# Shaping a minibinder against UPF0310 protein ASE16_10560

This site on the UPF0310 protein ASE16_10560 posed a problem of mixed chemistry. A helix offered leucine, valine and alanines to cover, with arginines to one side and a histidine and acidic residues to the other. A binder had to bury nonpolar surface without leaving polar groups stripped of water and unpaired.

Target sequence: MRYNWNMAIRYWLGVVQQDHVLRGVAAGIAQVNHGAKAPLERMHQADGFVYYSPKTAFPDGEPLKQFTAIGRIADDEIYQTTQGPSMRGPAADFKPWRRRVEWEHDAEATPIRPLLPVLDFTRDKPDWGYQLRRGLIEITRHDFELIRRQMRRPSPDDPHAKPLGRRATMSR

Starting binder, 72 residues: NAQEALRSFLADFDPEERETAKRRLKRWAGESHPAVKIAEYVYRQASGSSSVSSAAALAFLDQVDFDALDDD

Backbone model:
């Protein structure tokens, strides 16, 4: 059944404000580059996908600078919405393209700043944020897995309690 | 109100996407991490406030009649 062994898994970083990420997580979808189709055509089922959010909301939000959702492309379908938002005027003609994503719902947002020295796409790059203006970039497997590990780390506990032993045993 | 805020949150979705989101939000409303973050966002949109406790946000989301969301 697995006949396509030469299809290497690729990893993608999409740049979207957190408020739109929350909607995508709820519906199990991703959209990038203002709903463009071409960026989505480069992806295949099982590719890694992570969102980075510079701000909490578009257009009026607070600085955030965190990885906000992570998952895998669920299938090979790229679909266009059949109707725009239930809105008036020009927004009614906006019909973005989307892909389905299996989001890891237990992953928590994590700041990019502590990872800047160790991510391939940011290390030794003082202007690393310039790349993100593209809205979608390809990243290494190393970077995807490092971000994924940070987003899935155990939640901080009460300072008076140590998550020793019991948590490590249960994580097996 | 909670109903209107959640309708606005879901406004950009096709019917199938909206049903998926409603189903997930209803399932998550208990104690899921995604539900907490979504509830906080929806609460801030409805109230205009920049701050909210997670408990207040979840209580706000509990006011939603998910079966009536597509009614006007």
């Amino acid at each position: 059944m697995r006949y396509n062994w030469n299809m290497a898994i690729r990893y993608w970083l999409g740049v979207v404000q957190q408020d739109h990420v929350l909607r995508g997580v709820a519906a199990g979808i991703a959209q990038v580059n203002h709903g463009a189709k071409a960026p989505l055509e480069r992806m295949h089922q099982a590719d890694g996908f992570v969102y980075y959010s510079p701000k909490t909301a578009f257009p009026d939000g607070e600085p955030l600078k965190q990885f906000t959702a992570i998952g895998r492309i669920a299938d090979d379908e790229i679909y266009q919405t059949t109707q725009g938002p239930s809105m008036r005027g020009p927004a009614a003609d906006f019909k973005p393209w989307r892909r389905r994503v299996e989001w890891e719902h237990d992953a928590e947002a994590t700041p990019i700043r502590p990872l800047l020295p160790v991510l391939d796409f940011t290390r030794d790059k003082p202007d690393w944020g310039y790349q993100l203006r593209r809205g979608l970039i390809e990243i290494t497997r190393h970077d995807f897995e490092l971000i994924r590990r940070q987003m899935r780390r155990p939640s901080p506990d009460d300072p008076h309690a140590k998550p020793l032993g019991r948590r490590a045993t249960m994580s097996r | 109100n909670a109903q209107e805020a959640l309708r606005s949150f879901l406004a950009d979705f096709d019917p199938e996407e909206r049903e998926t989101a409603k189903r997930r939000l209803k399932r998550w409303a208990g104690e899921s991490h995604p539900a907490v973050k979504i509830a906080e966002y929806v609460y801030r949109q409805a109230s205009g406030s920049s701050s909210v406790s997670s408990a207040a946000a979840l209580a706000f989301l509990d006011q939603v009649d998910f079966d009536a969301l597509d009614d006007d």

Every structure and binding outcome here is a prediction from a modelled interface, not a measurement. Each step mutated the running best, and all mutations were in the binder.

## Step 1: F13Y+P15A+A21L+K37R

In silico, F13Y+P15A+A21L+K37R was predicted to lower affinity sharply. The variant could not be placed reliably on the target. F13 had rested against target R23, A27 and R98, and A21 against target A26 and A27, while P15 and K37 made little or no contact. Larger side chains at 13 or 21 may have crowded the interface, but neither was tested alone.

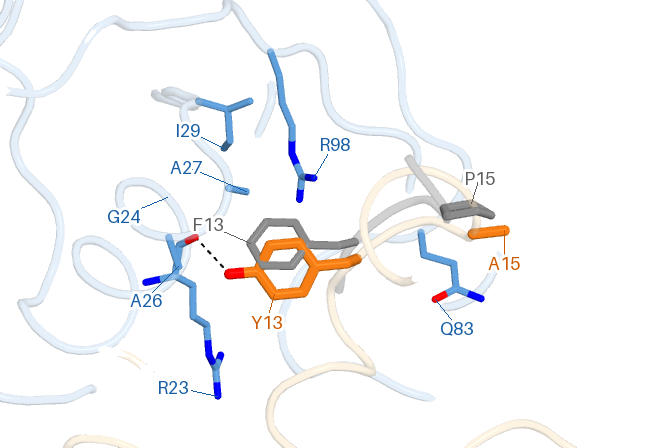
F13Y and P15A near target R23, A27 and R98, with old side chains gray, new ones orange and target residues blue. Dashes in these pictures mark polar contacts in a single prediction; the text follows the consensus of the predictions, so the two can differ.

## Step 2: D12G+H33R

I'd call D12G+H33R a predicted winner for binding, and it became the running best. G12 traded contact with target P85 for a backbone hydrogen bond to target Q83. In helix 3, H33 had only grazed the target, whereas R33 formed salt bridges with target E108 and D158 and hydrogen-bonded to the target's D106 backbone. A long cation plausibly suited this acidic edge, though either mutation could have helped.

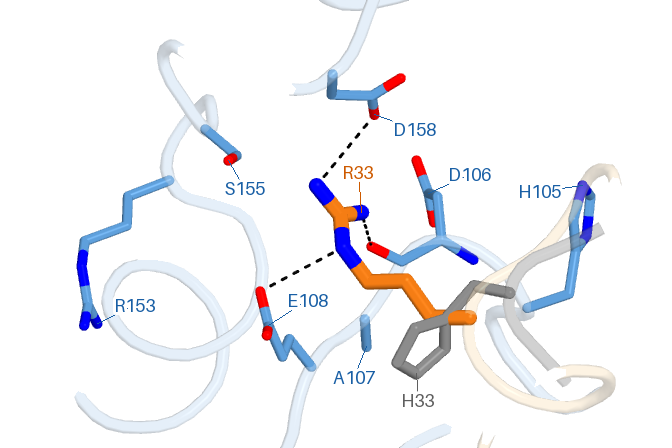
H33R beside target D106, E108 and D158.

## Step 3: K37I+Y41Q

The computed outcome of K37I+Y41Q for target engagement was a large loss. In helix 3, Y41 had covered target D19, L22 and R23, hydrogen-bonding to the last, while K37 brushed target L22. No dependable bound arrangement emerged, leaving the cause unresolved.

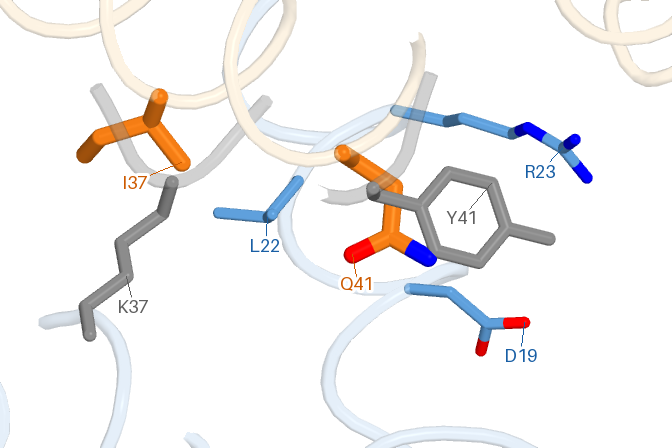
Y41Q and K37I near target D19, L22 and R23.

## Step 4: R24N+E31R

The R24N+E31R variant was expected to bind more tightly than the running best, and replaced it. In helix 2, R24 had hydrogen-bonded to the backbone of target V25; N24 bonded to that of target A26 instead. A short amide may pay less than a flexible arginine for being held still. Binder loop position 31 made no lasting contact either way, although its charge reversal could have contributed.

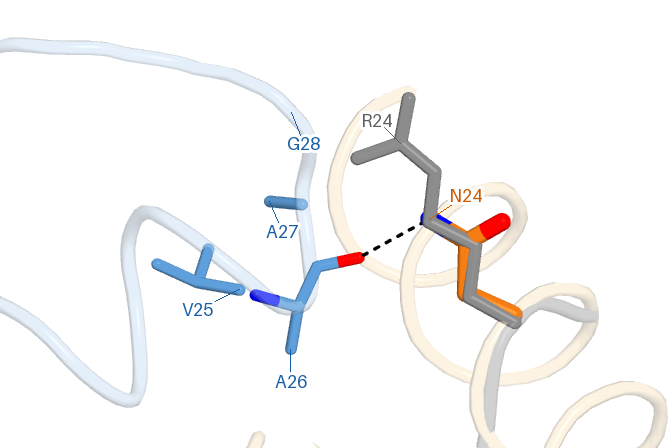
R24N beside target V25 and A26.

## Step 5: R33I+P34Q

In silico, R33I+P34Q raised predicted affinity, and both mutations were kept. I33 gave up the salt bridges but lay against target D106 and E108. Q34 retained proline's contacts with target V25 and H105 and added hydrogen bonds to the target backbone at T68 and A107. Both new residues also bonded backbone to backbone with target H105. Proline lacks a backbone NH, so its removal may have enabled this pairing.

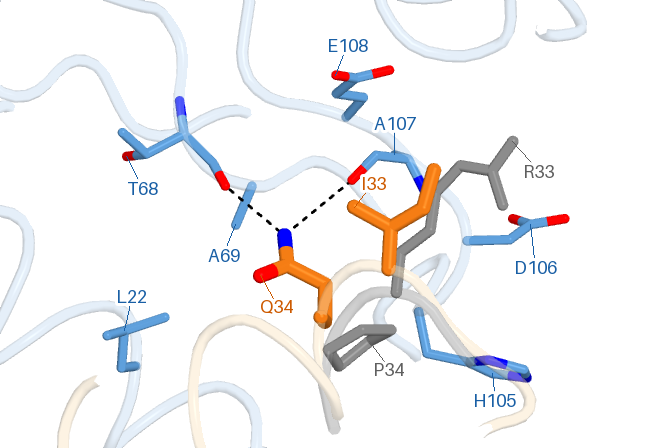
R33I and P34Q near target T68, H105, A107 and E108.

## Step 6: K37A+Y41E

I'd call K37A+Y41E a winner for modelled binding, and it was carried forward. A37 settled against target L22, which lysine had only skimmed. E41 still touched target D19 and L22, but lost tyrosine's hydrogen bond to target R23 and brought like charge near that aspartate. Binder A21 also lost contact with target A27. These contacts did not readily explain the gain.

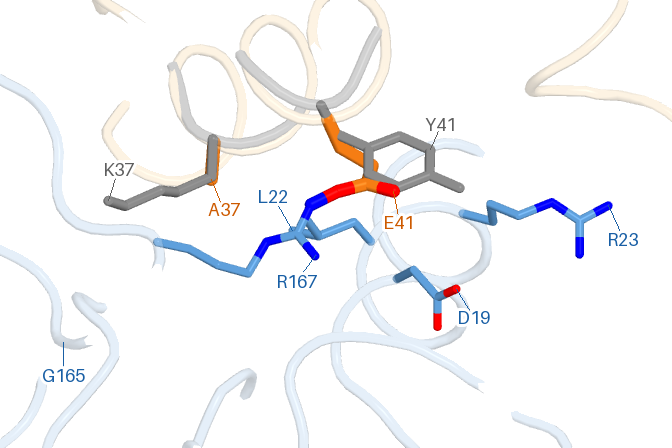
Y41E and K37A beside target D19, L22 and R23.

## Step 7: D14T+R18K+I33R+E41H

The predicted outcome of D14T+R18K+I33R+E41H was improved engagement, giving a new running best. R33 kept the backbone pairing with target H105 and added salt bridges to target D106 and E108. H41 contacted target D19 and L22 without glutamate's negative charge. T14 still touched target T81 but lost hydrogen bonds to target T82 and Q83, and binder position 18 stayed unengaged. Better charge matching was a plausible cause, though no mutation was isolated.

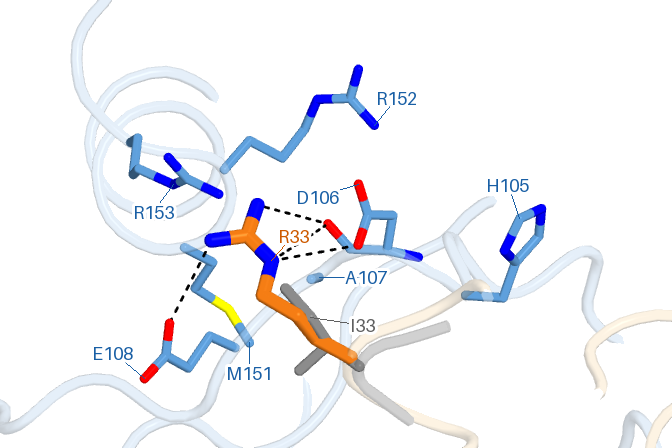
I33R beside target H105, D106 and E108.

## Step 8: F13L+E17L+S32N+R33E

The F13L+E17L+S32N+R33E variant was predicted to bind far less tightly than the running best. The binder shifted, and L13 no longer reached target I29 or R98. L17 forfeited glutamate's hydrogen bond to target Y79 and salt bridge to target R98, while N32 lost a hydrogen bond to target H105. E33 found target R172 but faced like charge at target E108. Both ends of the interface probably suffered.

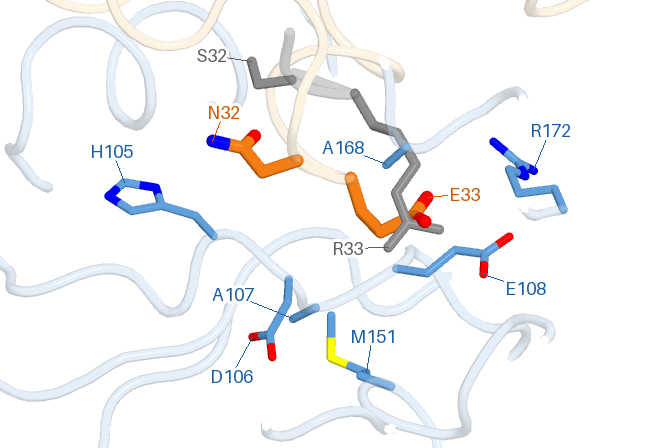
R33E and S32N near target H105, E108 and R172.

## Step 9: E17K+A35L

In silico, E17K+A35L greatly lowered expected affinity. In helix 2, K17 put positive charge beside target R98, replacing a salt bridge, and lost contact with target Y79 and I29. Binder F13 also slipped off target I29 and R98. Binder position 35 was at most peripheral before and after, so the charge reversal seemed the likelier cause.

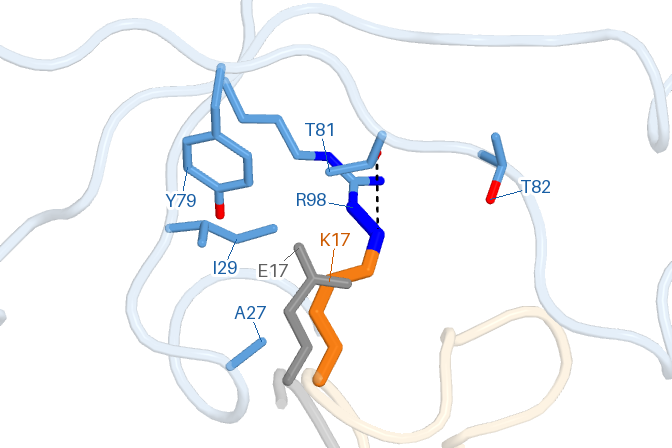
E17K near target I29, Y79 and R98.

## Step 10: R33H+Q34A

I'd call R33H+Q34A about neutral for predicted binding, so the running best stood. The salt bridges at binder position 33 disappeared, as did Q34's hydrogen bonds to target T68 and A107. The binder moved, yet both positions kept their backbone pairing with target H105. That pairing may have mattered more than either side chain.

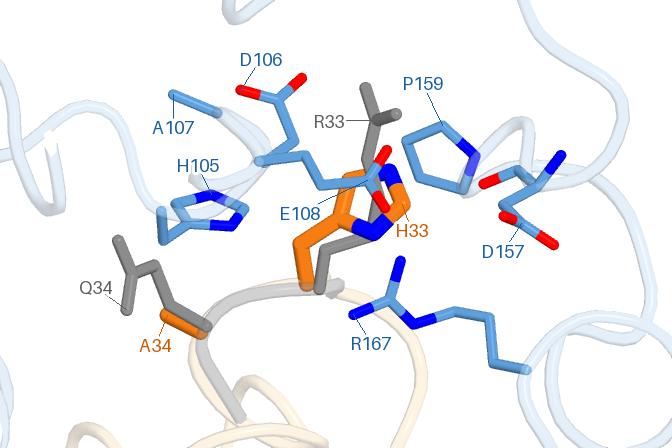
R33H and Q34A near target H105, D106 and E108, with the old binder superimposed on the new pose.

## Step 11: G12E+Q34R

For modelled engagement, the outcome of G12E+Q34R was a large loss. E12 gained a salt bridge to target R98, which glycine had only brushed, and R34 reproduced glutamine's contacts. Elsewhere, backbone hydrogen bonds vanished between binder A11 and target R23, and between binder R33 and target H105. The larger side chains may have displaced their neighbors.

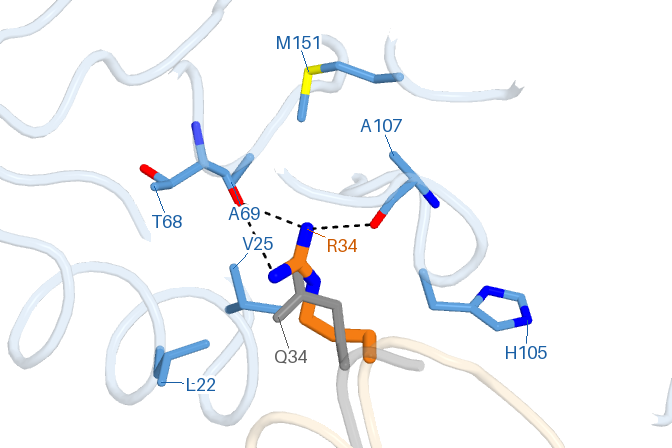
Q34R beside target V25, T68, H105 and A107.

## Step 12: F9V+N24D

The F9V+N24D variant was expected to bind much more weakly than the running best. In helix 1, F9 had spread across target L22, R23 and A26; valine scarcely reached the arginine. D24 lost the hydrogen bond to the target's A26 backbone, consistent with aspartate lacking asparagine's donor group. Either loss could have been costly.

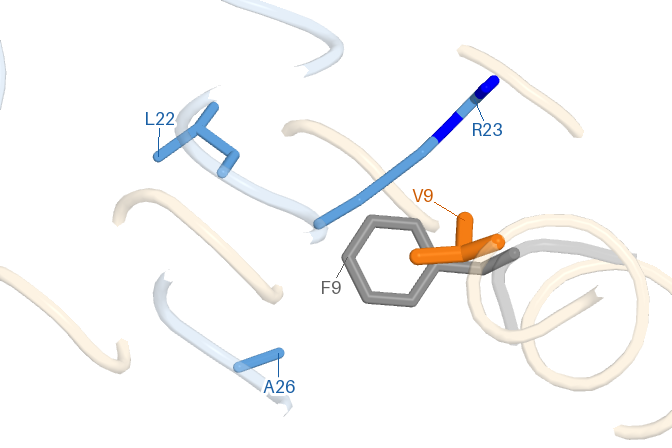
F9V beside target L22, R23 and A26.

## Step 13: R31S+A37Q

In silico, R31S+A37Q was predicted to lower affinity. S31 lost a glancing contact with target D106, and Q37 only skimmed target Q18, L22 and A109. Binder R33 lost its backbone pairing with target H105 and its salt bridge to target D106, suggesting an indirect effect.

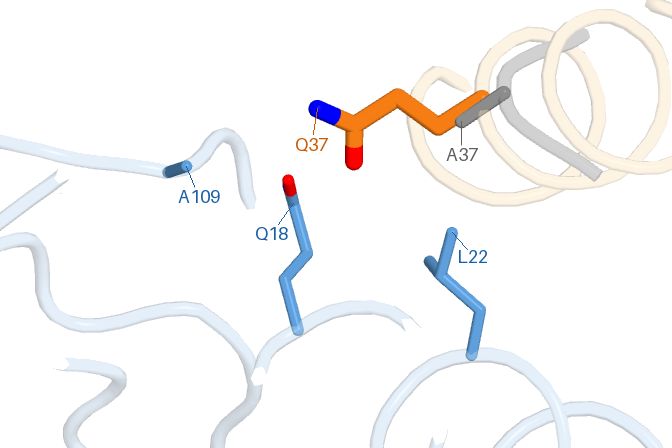
A37Q near target Q18, L22 and A109.

## Step 14: A21E+H41Y

I'd call A21E+H41Y a heavy loser for computed binding. E21 still touched target A26, and Y41 still touched target D19 and L22, so local contacts explained little. Binder W28 lost target V25, and binder R33 lost bonds to target D106. Since earlier designs had accommodated Y41, a bulky charge at binder position 21 was the stronger suspect.

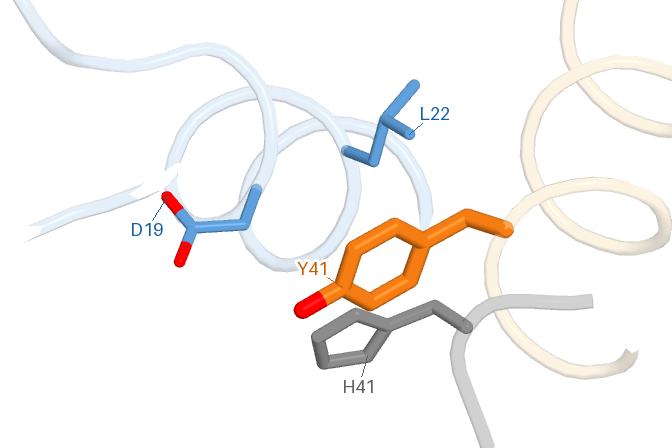
H41Y beside target D19 and L22.

## Step 15: E17Q+R33N

The predicted outcome of E17Q+R33N for engagement was a loss. Q17 hydrogen-bonded to target R98 but gave up the salt bridge and the bond to target Y79. N33 kept the backbone pairing with target H105 without arginine's salt bridges. Binder F13 again left target I29 and R98. Because step 10 had tolerated losing R33, the missing charge at 17 may have mattered more.

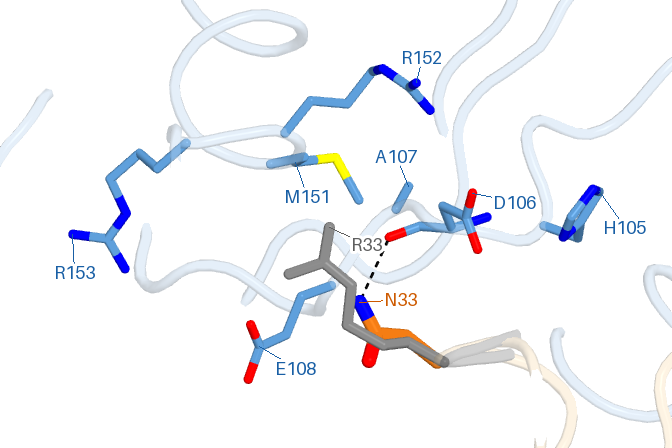
R33N near target H105, D106 and E108.

## The overall best design

The design from step 7 was the overall best, predicted to bind far better than the start. It carried D12G+D14T+R18K+R24N+E31R+H33R+P34Q+K37A+Y41H.

Final binder: NAQEALRSFLAGFTPEEKETAKRNLKRWAGRSRQAVAIAEHVYRQASGSSSVSSAAALAFLDQVDFDALDDD

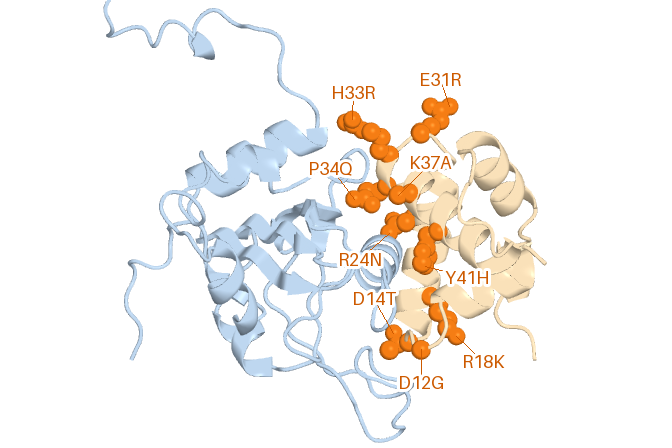
The final complex, with the target pale blue, the binder pale orange and side chains that differ from the start as orange spheres.

## What this target wants from a binder

Mutations always came in groups, so preferences at single positions remain inferences. Over the target helix from L22 to A27, the predictions favored broad nonpolar cover from binder F9 and F13, supported by W28 and I38, which were never varied. They also favored a small residue at binder position 21 and a hydrogen-bond donor such as asparagine at 24.

At the polar ends, the predictions favored binder E17 facing target Y79 and R98, and backbone pairing of binder positions 33 and 34 with target H105. Arginine and glutamine served well there, although histidine with alanine did about as well. Glycine at binder position 12, alanine at 37 and histidine at 41 accompanied gains.

The predictions argued against shrinking the binder's phenylalanines, enlarging its positions 12, 21 or 37, neutralizing or reversing the charge at 17, and placing acids at 24 or 33.